A surface that mixes opposite charges with small hydrophobic patches poses an awkward chemical problem: a binder must cover the nonpolar atoms while finding partners for the charges it buries. The target here, a YlxR domain-containing protein from the Terrabacteria group, presented such a surface to an antibody Fv. All structures and binding effects described below were computed, and none was measured.

Target sequence: MPKPRKVPMRMCVGCRTRADKRSLLRVVRTPAQEVILDPTGKKAGRGAYICPRVECLRKALKSRALERALGVSLTPEVVAGLEASLARDGDDEQSL

Starting antibody: VH: QITLKESGPTLVKPTQTLTLTCTVSGFSLSRYNVHWIRQPPGKALEWLGVIEPDGDISYNAAFMSRLTITKDNSKNQVVLTMNNMDPVDTATYYCARDGYVSDALGYWGQGTLVTVSS VL: DIQMTQSPSSLSASVGDRVTITCKASQDIIYFAAWYQQKPGKAPKLLIYDARKRATGVPDRFSGSGYGTDFTFTISSLQPEDIATYFCQQDFSDPWTFGQGTKLEIK

Predicted structure:
């Protein structure tokens, strides 16, 4: 049988877990200097990967890992947009 | 339903070791962080440290040479040990739980005043 | 360590007044700020987390805002039961640090 294709692995900049690239969410700084989600992985620009969970986004923000990976400071609007895109897994804001 | 309660001695002498126990109810120590915080009379809150579900610990560097936090998940207990107590360590000591996602401290014990004097 | 500098240190206001307390972080903490109420002899009570979100059961008159280093806590219409000390806190990086508090009194 032919060997399976090697699956590209990437590291979540939040939790630092290595996983299949397709199971991670790419955040990209476009040539226009916008920071947006890249669900297809096809957008041009400098990218970083996070698990598609709000916890990993929060870790990446607190460690500054997302800003370092993208080479840019994040605005309140960008951070709010990223958080909103991930909120569906955890609708509870505090989960008290 | 969710409760935390600090217990232990209320008076210690200088140089003695303080041991406080936080007994929790309504949540599992295998799922939530528990923090220790103290408040000297009339002063700001001071964070001492946190123990995580898997047993990982972070200490405030200002106290870490004297401070140990442990837990027993099956007993619902988190234990604070602070060596070499000094009168400046007189404070109300609290244990608190954060949120599942947020690190904000949503649940607090009632606190216990520990007085350090000769 | 990140310092949280609170202003004012004390405040006197009348029932029904709008009260504003500010907190400045010594470093950018994004939105990772919380506000607590503490009454004499009691543990702190979480009111606001993530700069603007109210904790469960907290009345609508309490609100928060801010991003980066400058944070604001507001009571829209002061009630007699709001006599307390209020603290800001950062939960961006350990050690978690608290403001020195604002003692709120009713005129």
């Amino acid at each position: 049988m032919p060997k399976p294709r090697k699956v590209p692995m990437r590291m979540c900049v939040g939790c630092r877990t290595r996983a299949d690239k397709r199971s991670l969410l790419r955040v990209v700084r476009t040539p226009a200097q916008e920071v947006i989600l890249d669900p297809t992985g096809k957008k041009a620009g400098r990218g970083a990967y996070i698990c598609p969970r709000v916890e990993c986004l929060r870790k990446a923000l607190k460690s500054r890992a997302l800003e370092r990976a993208l080479g840019v400071s994040l605005t309140p609007e960008v951070v709010a947009g990223l958080e909103a895109s991930l909120a569906r897994d955890g609708d509870d804001e505090q989960s008290l | 339903q969710i409760t935390l309660k600090e217990s232990g001695p209320t008076l210690v002498k200088p140089t003695q070791t303080l041991t406080l126990t936080c007994t929790v109810s309504g949540f599992s120590l295998s799922r939530y962080n528990v923090h220790w915080i103290r408040q000297p009379p009339g002063k700001a809150l001071e964070w001492l440290g946190v123990i995580e579900p898997d047993g990982d610990i972070s200490y405030n560097a200002a106290f870490m040479s004297r401070l140990t936090i442990t837990k027993d998940n099956s007993k619902n207990q988190v234990v604070l040990t602070m060596n070499n107590m000094d009168p400046v360590d007189t404070a109300t000591y609290y244990c608190a739980r954060d949120g599942y996602v947020s690190d904000a401290l949503g649940y607090w014990g009632q606190g216990t005043l520990v007085t350090v004097s000769s | 360590d990140i310092q949280m500098t609170q202003s004012p240190s004390s405040l006197s206001a009348s029932v029904g007044d709008r009260v504003t307390i500010t907190c400045k972080a010594s470093q950018d903490i994004i939105y990772f700020a919380a506000w607590y109420q503490q009454k004499p002899g009691k543990a702190p009570k979480l009111l606001i987390y993530d700069a603007r979100k109210r904790a469960t059961g907290v009345p609508d008159r309490f609100s928060g805002s801010g991003y980066g280093t400058d944070f604001t806590f507001t009571i829209s219409s002061l009630q007699p039961e709001d006599i307390a000390t209020y603290f800001c806190q950062q939960d961006f990086s350990d050690p978690w640090t608290f403001g020195q508090g604002t003692k709120l009194e009713i005129k």

Antibody residues are labelled HC (heavy chain) or LC (light chain), and unlabelled residues belong to the target. Numbering runs sequentially along each chain.

In the starting model, the light chain lay against the target's helices, meeting basic Arg58 and Lys62, hydrophobic Leu61 and Val79, and acidic Glu83. CDR-H3 reached Val54, Lys62 and the C-terminal tail. Each mutant was built on the best design so far and compared with it.

## Mutant 1: HC Y100K and V101I

In CDR-H3, HC Tyr100 only grazed Glu55, Gln94 and Ser95, while HC Val101 rested against Val54. Replacing both was predicted to be advantageous, and the pair was carried forward.

HC Lys100 made only glancing contact with Gly90 and Ser95, but HC Ile101 now lay against Glu55 and Arg58 as well as Val54. Isoleucine's extra carbon plausibly covered more of the helix, although neither mutation was tested alone.

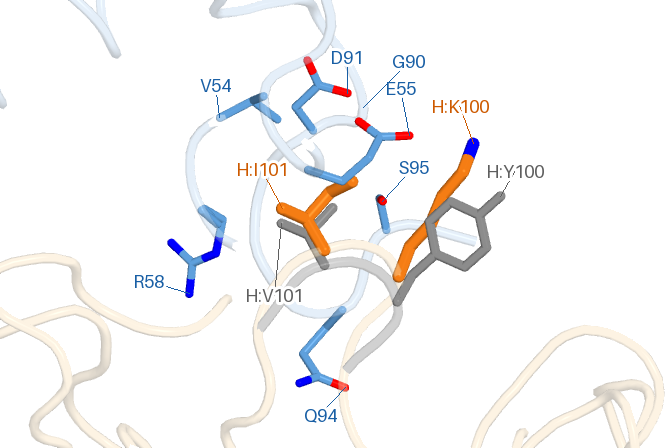
HC V101I and Y100K are shown near Val54, Glu55, Arg58 and the target's tail, with old side chains gray, new ones orange and target residues blue. Dashes in these pictures mark polar contacts in a single prediction; a bond that most other predictions lack is treated as absent in the text.

## Mutant 2: HC D103E with LC Y31F and D50S

HC Asp103 formed a salt bridge with Lys62, and LC Asp50 another with Arg58. LC Tyr31, in CDR-L1, leaned on Val79 and Glu83 and hydrogen-bonded to the latter.

Predicted affinity was far lower, and no reliable binding geometry emerged. Removing both a hydroxyl and a carboxylate may have deprived Glu83 and Arg58 of partners.

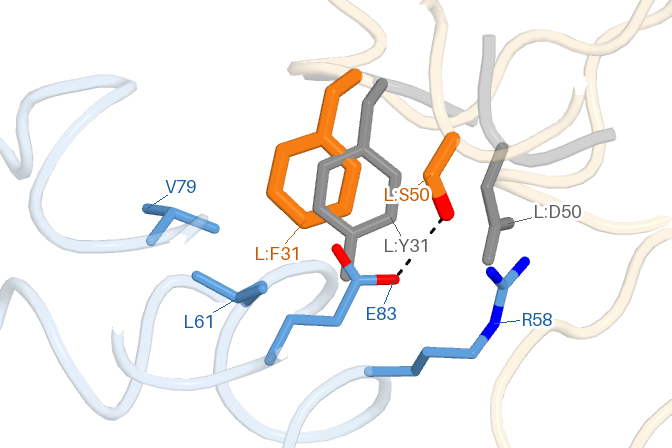
LC Y31F and D50S appear with Arg58, Leu61, Val79 and Glu83.

## Mutant 3: LC Y31K

A flexible cation replaced LC Tyr31, the ring that met Val79 and Glu83. The modelled interaction became much weaker. Lysine could in principle pair with glutamate, but the antibody could not be placed with confidence, leaving no contacts to explain its cost in this background.

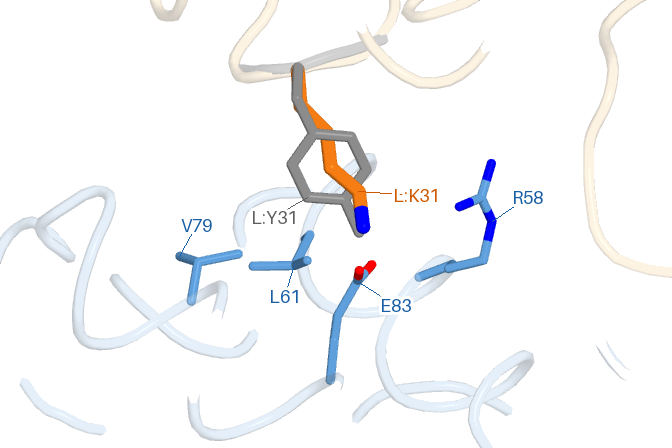
LC Y31K is overlaid on the earlier design's pose beside Arg58, Leu61, Val79 and Glu83.

## Mutant 4: HC Y32N and G99Q with LC D50Q

HC Tyr32, in CDR-H1, hydrogen-bonded to the backbone of Ser95 and Leu96. HC Gly99 brushed Glu93, and LC Asp50, in CDR-L2, paired with Arg58.

The combination was predicted to be severely damaging, and its pose was uncertain. Neutral glutamine cannot form a salt bridge to Arg58, which is one possible cause among the three changes.

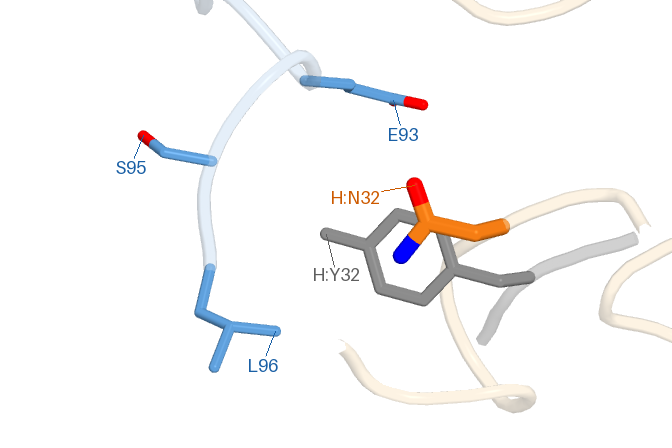
HC Y32N is drawn with Glu93, Ser95 and Leu96.

## Mutant 5: HC D98S

HC Asp98, in CDR-H3, had no consistent contact with the target. With serine there, predicted affinity was higher, and this became the best design so far.

The serine made no lasting contact either, but the pose shifted. HC Arg97 gained a hydrogen bond to the Leu96 backbone, HC Ile101 met Ser95, and HC Ser102 bonded to Ser95 backbone to backbone. The benefit was probably indirect, from reshaping the loop or removing a negative charge as it approached the acidic tail.

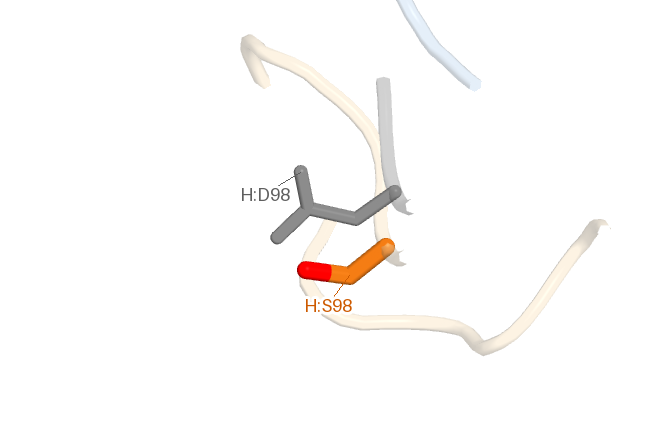
HC D98S is shown with no target residue close enough to draw.

## Mutant 6: HC S102W with LC F92Y

HC Ser102 held its backbone bond to Ser95, and LC Phe92, in CDR-L3, lay against Lys62 and Arg64. Enlarging both made the modelled interaction far weaker.

HC Trp102 pressed on Val54 and Arg58, while LC Tyr92 stayed against Lys62 and hydrogen-bonded to its backbone. However, the pose moved, and several contacts with Ser95 and Leu96 disappeared. The bulky indole may have displaced the tail, costing more than the new contacts supplied.

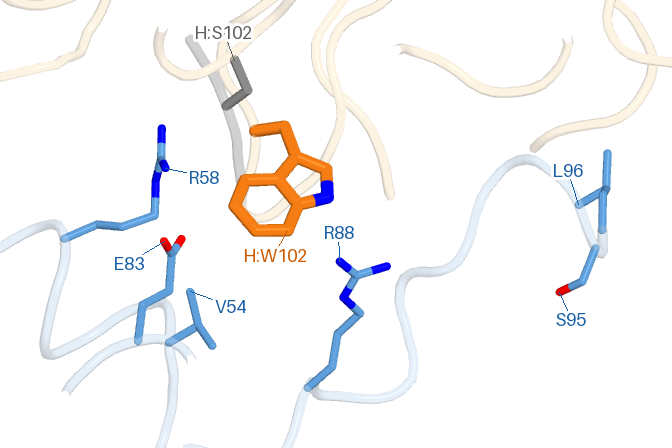
HC S102W appears among Val54, Arg58, Glu83, Arg88, Ser95 and Leu96.

## Mutant 7: HC I57T

HC Ile57, in CDR-H2, did not engage the target. Threonine was predicted to be tolerated, with essentially no change, and was not kept. It found no partner either, suggesting that polarity mattered little there.

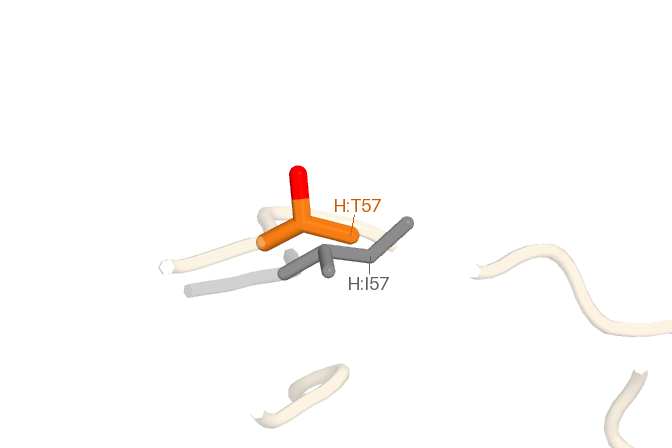
HC I57T is shown without any target residue in drawing range.

## Mutant 8: LC Y31F, F32Y and F92W

LC Tyr31 met Val79 and Glu83, LC Phe32 covered Arg58, Leu61 and Lys62, and LC Phe92 touched Lys62 and Arg64. Exchanging these rings lowered predicted affinity sharply and left no dependable pose. Aromatic residues differ in size and hydrogen bonding, and at least one swap apparently fitted poorly.

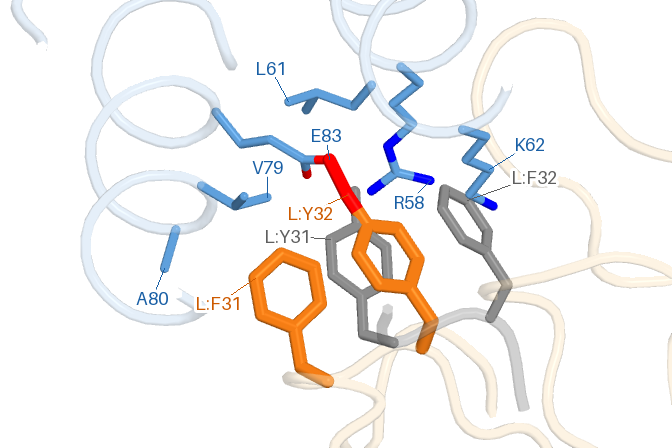
LC F32Y and Y31F are drawn with Arg58, Leu61, Lys62, Val79 and Glu83.

## Mutant 9: HC R97I with LC D28Y

HC Arg97 hydrogen-bonded to the Leu96 backbone, while LC Asp28, in CDR-L1, held Arg64 through a salt bridge and a backbone hydrogen bond. The pair of mutations was predicted to be highly damaging.

In a shifted pose, HC Ile97 scarcely reached Leu96, LC Tyr28 only skimmed Arg64, Glu67 and Leu74, and further tail contacts were lost. Polar anchors at two separate parts of the site had probably been released together.

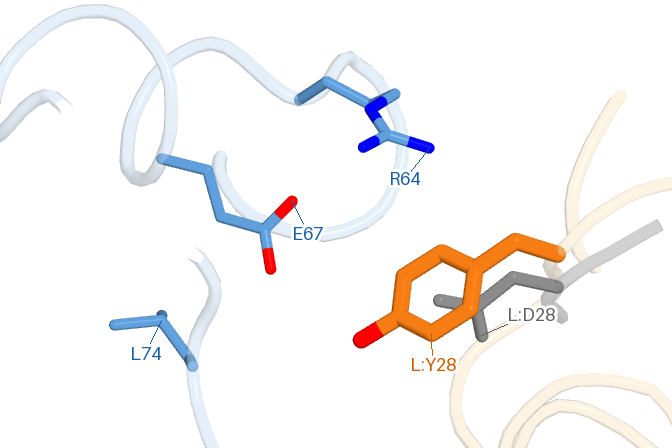
LC D28Y appears beside Arg64, Glu67 and Leu74.

## Mutant 10: HC K100Y with LC D28S

HC Lys100, by now sharing a backbone hydrogen bond with Gln94, reverted to tyrosine, and serine replaced LC Asp28 opposite Arg64. The modelled interaction got weaker.

LC Ser28 kept the backbone bond but lost the salt bridge, and HC Tyr100 merely grazed Gln94. LC Tyr49 also left Ser95. These losses seemingly outweighed new packing of framework LC Tyr67 against Thr75 and Val79.

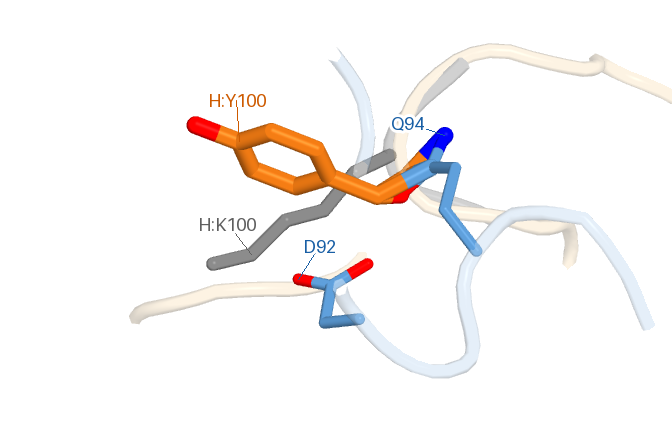
HC K100Y is shown with Asp92 and Gln94.

## Mutant 11: HC P53K and G106V with LC Y31K

Neither HC Pro53 in CDR-H2 nor HC Gly106 in CDR-H3 had a regular target partner, while LC Tyr31 still met Val79 and Glu83. Together, the mutations were predicted to be advantageous, and all three entered the best design so far.

LC Lys31 lay against Val79 and formed a salt bridge with Glu83, despite the like charge of nearby Arg58. LC Tyr67 gained contact with Thr75, while two contacts with Leu96 were lost. The new HC residues still made no stable contact.

LC Y31K alone had been predicted to be very damaging in mutant 3, so context mattered. The accompanying mutations, or HC D98S acquired in between, may have helped the complex accommodate lysine, but the contacts did not reveal how.

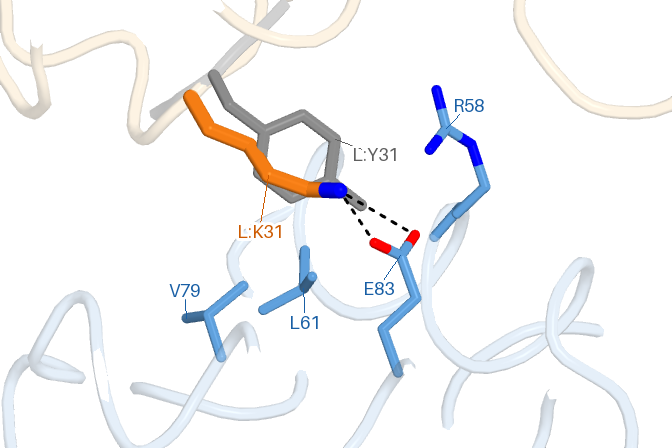
LC Y31K is drawn with Arg58, Leu61, Val79 and Glu83.

## Mutant 12: HC R31I with LC D28W

HC Arg31, in CDR-H1, lacked a persistent contact. LC Asp28 retained its backbone bond to Arg64, though it now sat near the like-charged Glu67. Predicted affinity was lower for this mutant.

HC Ile31 remained unengaged, and LC Trp28 only brushed Arg64 and Glu67. Losing the hydrogen bond probably cost more than relieving the repulsion gained.

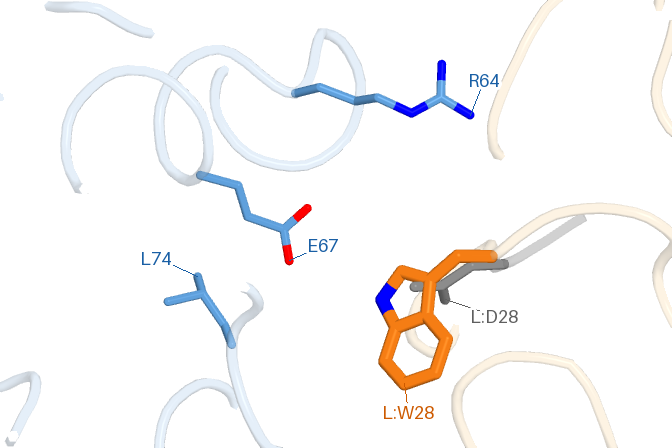
LC D28W appears with Arg64, Glu67 and Leu74.

## Mutant 13: HC R31S and K100S

Serines replaced the unpartnered HC Arg31 and also HC Lys100, which now formed a salt bridge with the target's Asp91. The modelled interaction became much weaker, with no trustworthy pose. Removing two positive charges may have reduced attraction to the acidic tail.

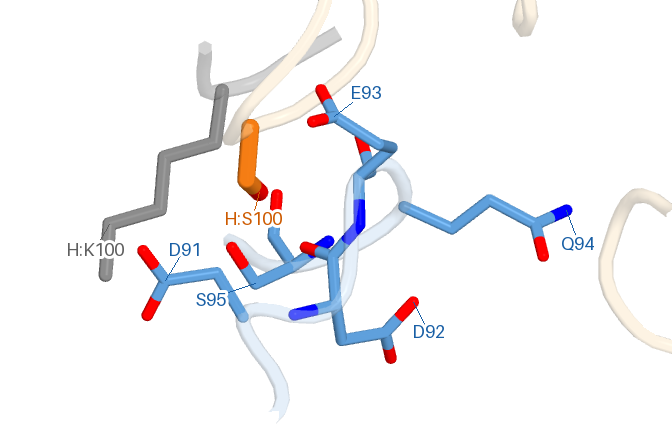
HC K100S is overlaid on the earlier design's pose beside target residues Asp91 to Ser95.

## Mutant 14: LC D28P and D91S

LC Asp28 and LC Asp91 made backbone hydrogen bonds to Arg64 and Lys62, respectively. Changing both was predicted to be strongly damaging, and the binding geometry became uncertain. Proline lacks an amide hydrogen and restricts the backbone, so it may have disrupted CDR-L1, though the serine could also have contributed.

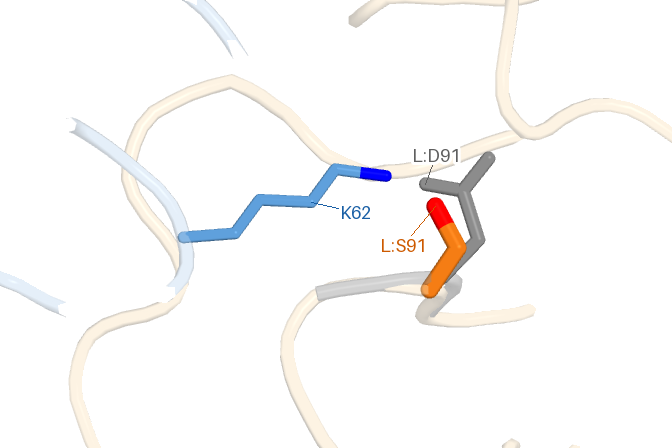
LC D91S is laid onto the earlier design's pose next to Lys62.

## Mutant 15: LC I30R and D50Y

LC Ile30 rested on Leu61, and LC Asp50 bridged to Arg58 while lying near Glu83. Predicted affinity fell steeply, and no convincing pose was found. A charge facing leucine and a neutral ring in place of Arg58's acidic partner were both plausible mismatches.

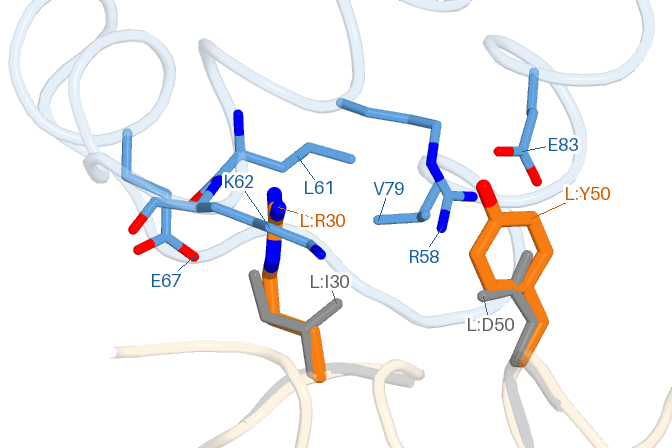
LC I30R and D50Y are overlaid on the earlier design's pose near Arg58, Leu61 and Glu83.

## Mutant 16: HC G99R and K100R

HC Gly99 had no settled contact, and HC Lys100 paired with the target's Asp91. With two arginines, the modelled interaction was far weaker and the pose unresolved. Positive charge might seem to suit an acidic tail, but the loop may have needed glycine's small size or flexibility.

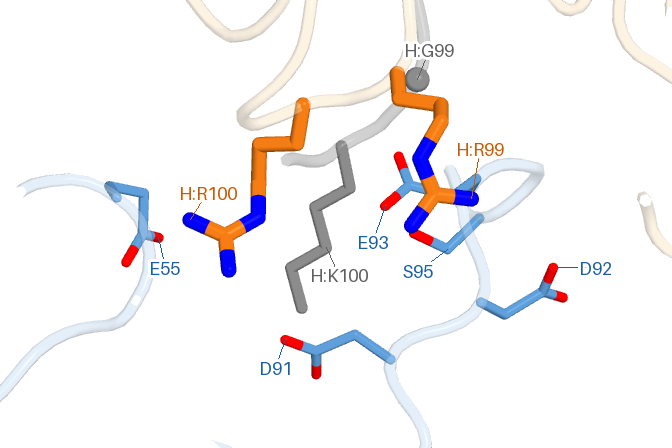
HC K100R and G99R are laid onto the earlier design's pose with Glu55, Asp91, Asp92, Glu93 and Ser95.

## Mutant 17: HC Y32E with LC D28E

HC Tyr32 lightly touched Ser95, and LC Asp28 made its backbone bond to Arg64. Glutamate at both positions was predicted to be very damaging.

The pose shifted, leaving HC Glu32 without a partner and LC Glu28 hardly in contact with Arg64. Keeping the charge did not preserve the hydrogen bond, and the added HC acid may have repelled the tail.

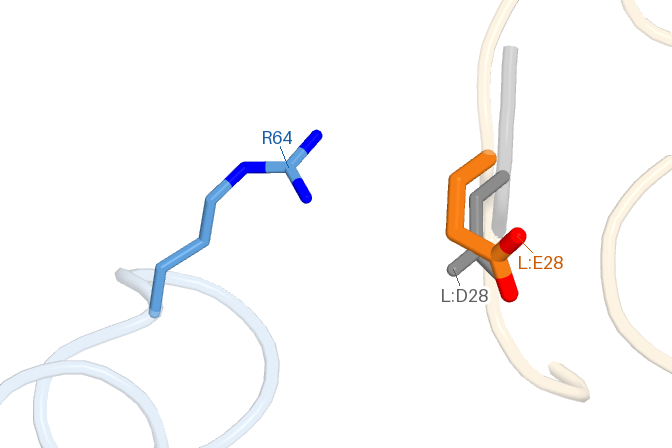
LC D28E is shown beside Arg64.

## Mutant 18: HC G26R

HC Gly26, in CDR-H1, made no sustained target contact. Predicted affinity was about the same with arginine, which was not retained. It too found no partner, presumably because it lay outside the interface.

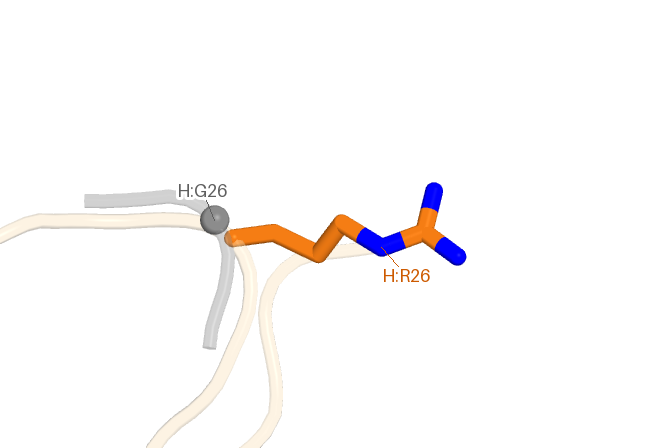
HC G26R appears with no target residue near enough to draw.

## What the predictions favor

Mutant 11 was the best design overall, carrying HC P53K, D98S, Y100K, V101I and G106V together with LC Y31K. Its interface was modelled with confidence, and its predicted affinity was far higher than that of the starting antibody.

Final antibody: VH: QITLKESGPTLVKPTQTLTLTCTVSGFSLSRYNVHWIRQPPGKALEWLGVIEKDGDISYNAAFMSRLTITKDNSKNQVVLTMNNMDPVDTATYYCARSGKISDALVYWGQGTLVTVSS VL: DIQMTQSPSSLSASVGDRVTITCKASQDIIKFAAWYQQKPGKAPKLLIYDARKRATGVPDRFSGSGYGTDFTFTISSLQPEDIATYFCQQDFSDPWTFGQGTKLEIK

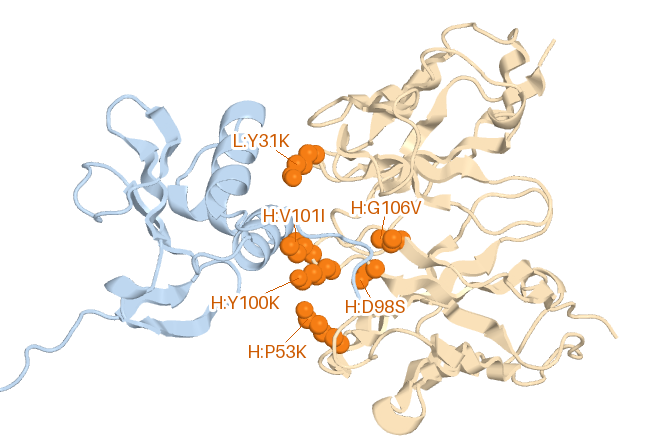
The final complex is shown with the target pale blue, the antibody pale orange and the side chains that differ from the start as orange spheres.

The predictions favor a binder that combines nonpolar packing with precisely placed charges. The packing comes from HC Ile101 against Val54, Glu55 and Arg58, LC Ile30 and LC Phe32 around Leu61, LC Phe92 along Lys62 and Arg64, and LC Tyr67 over Thr75, Pro76 and Val79.

Around these, the models favor short acids at LC 50 for Arg58 and HC 103 for Lys62, with LC Asp28 and LC Asp91 preserving backbone bonds to Arg64 and Lys62. Lysines suit the acidic patches, at HC 100 for the target's Asp91 and at LC 53 and LC 31 for Glu83, the last only in a suitable background. Serine is preferred to aspartate at HC 98, even without direct contact.

The predictions argue against bulk at HC 99, HC 102 and LC 28, a charge facing Leu61, and removing established salt bridges. Most of those warnings come from combined mutations, so they apply less certainly to any single position.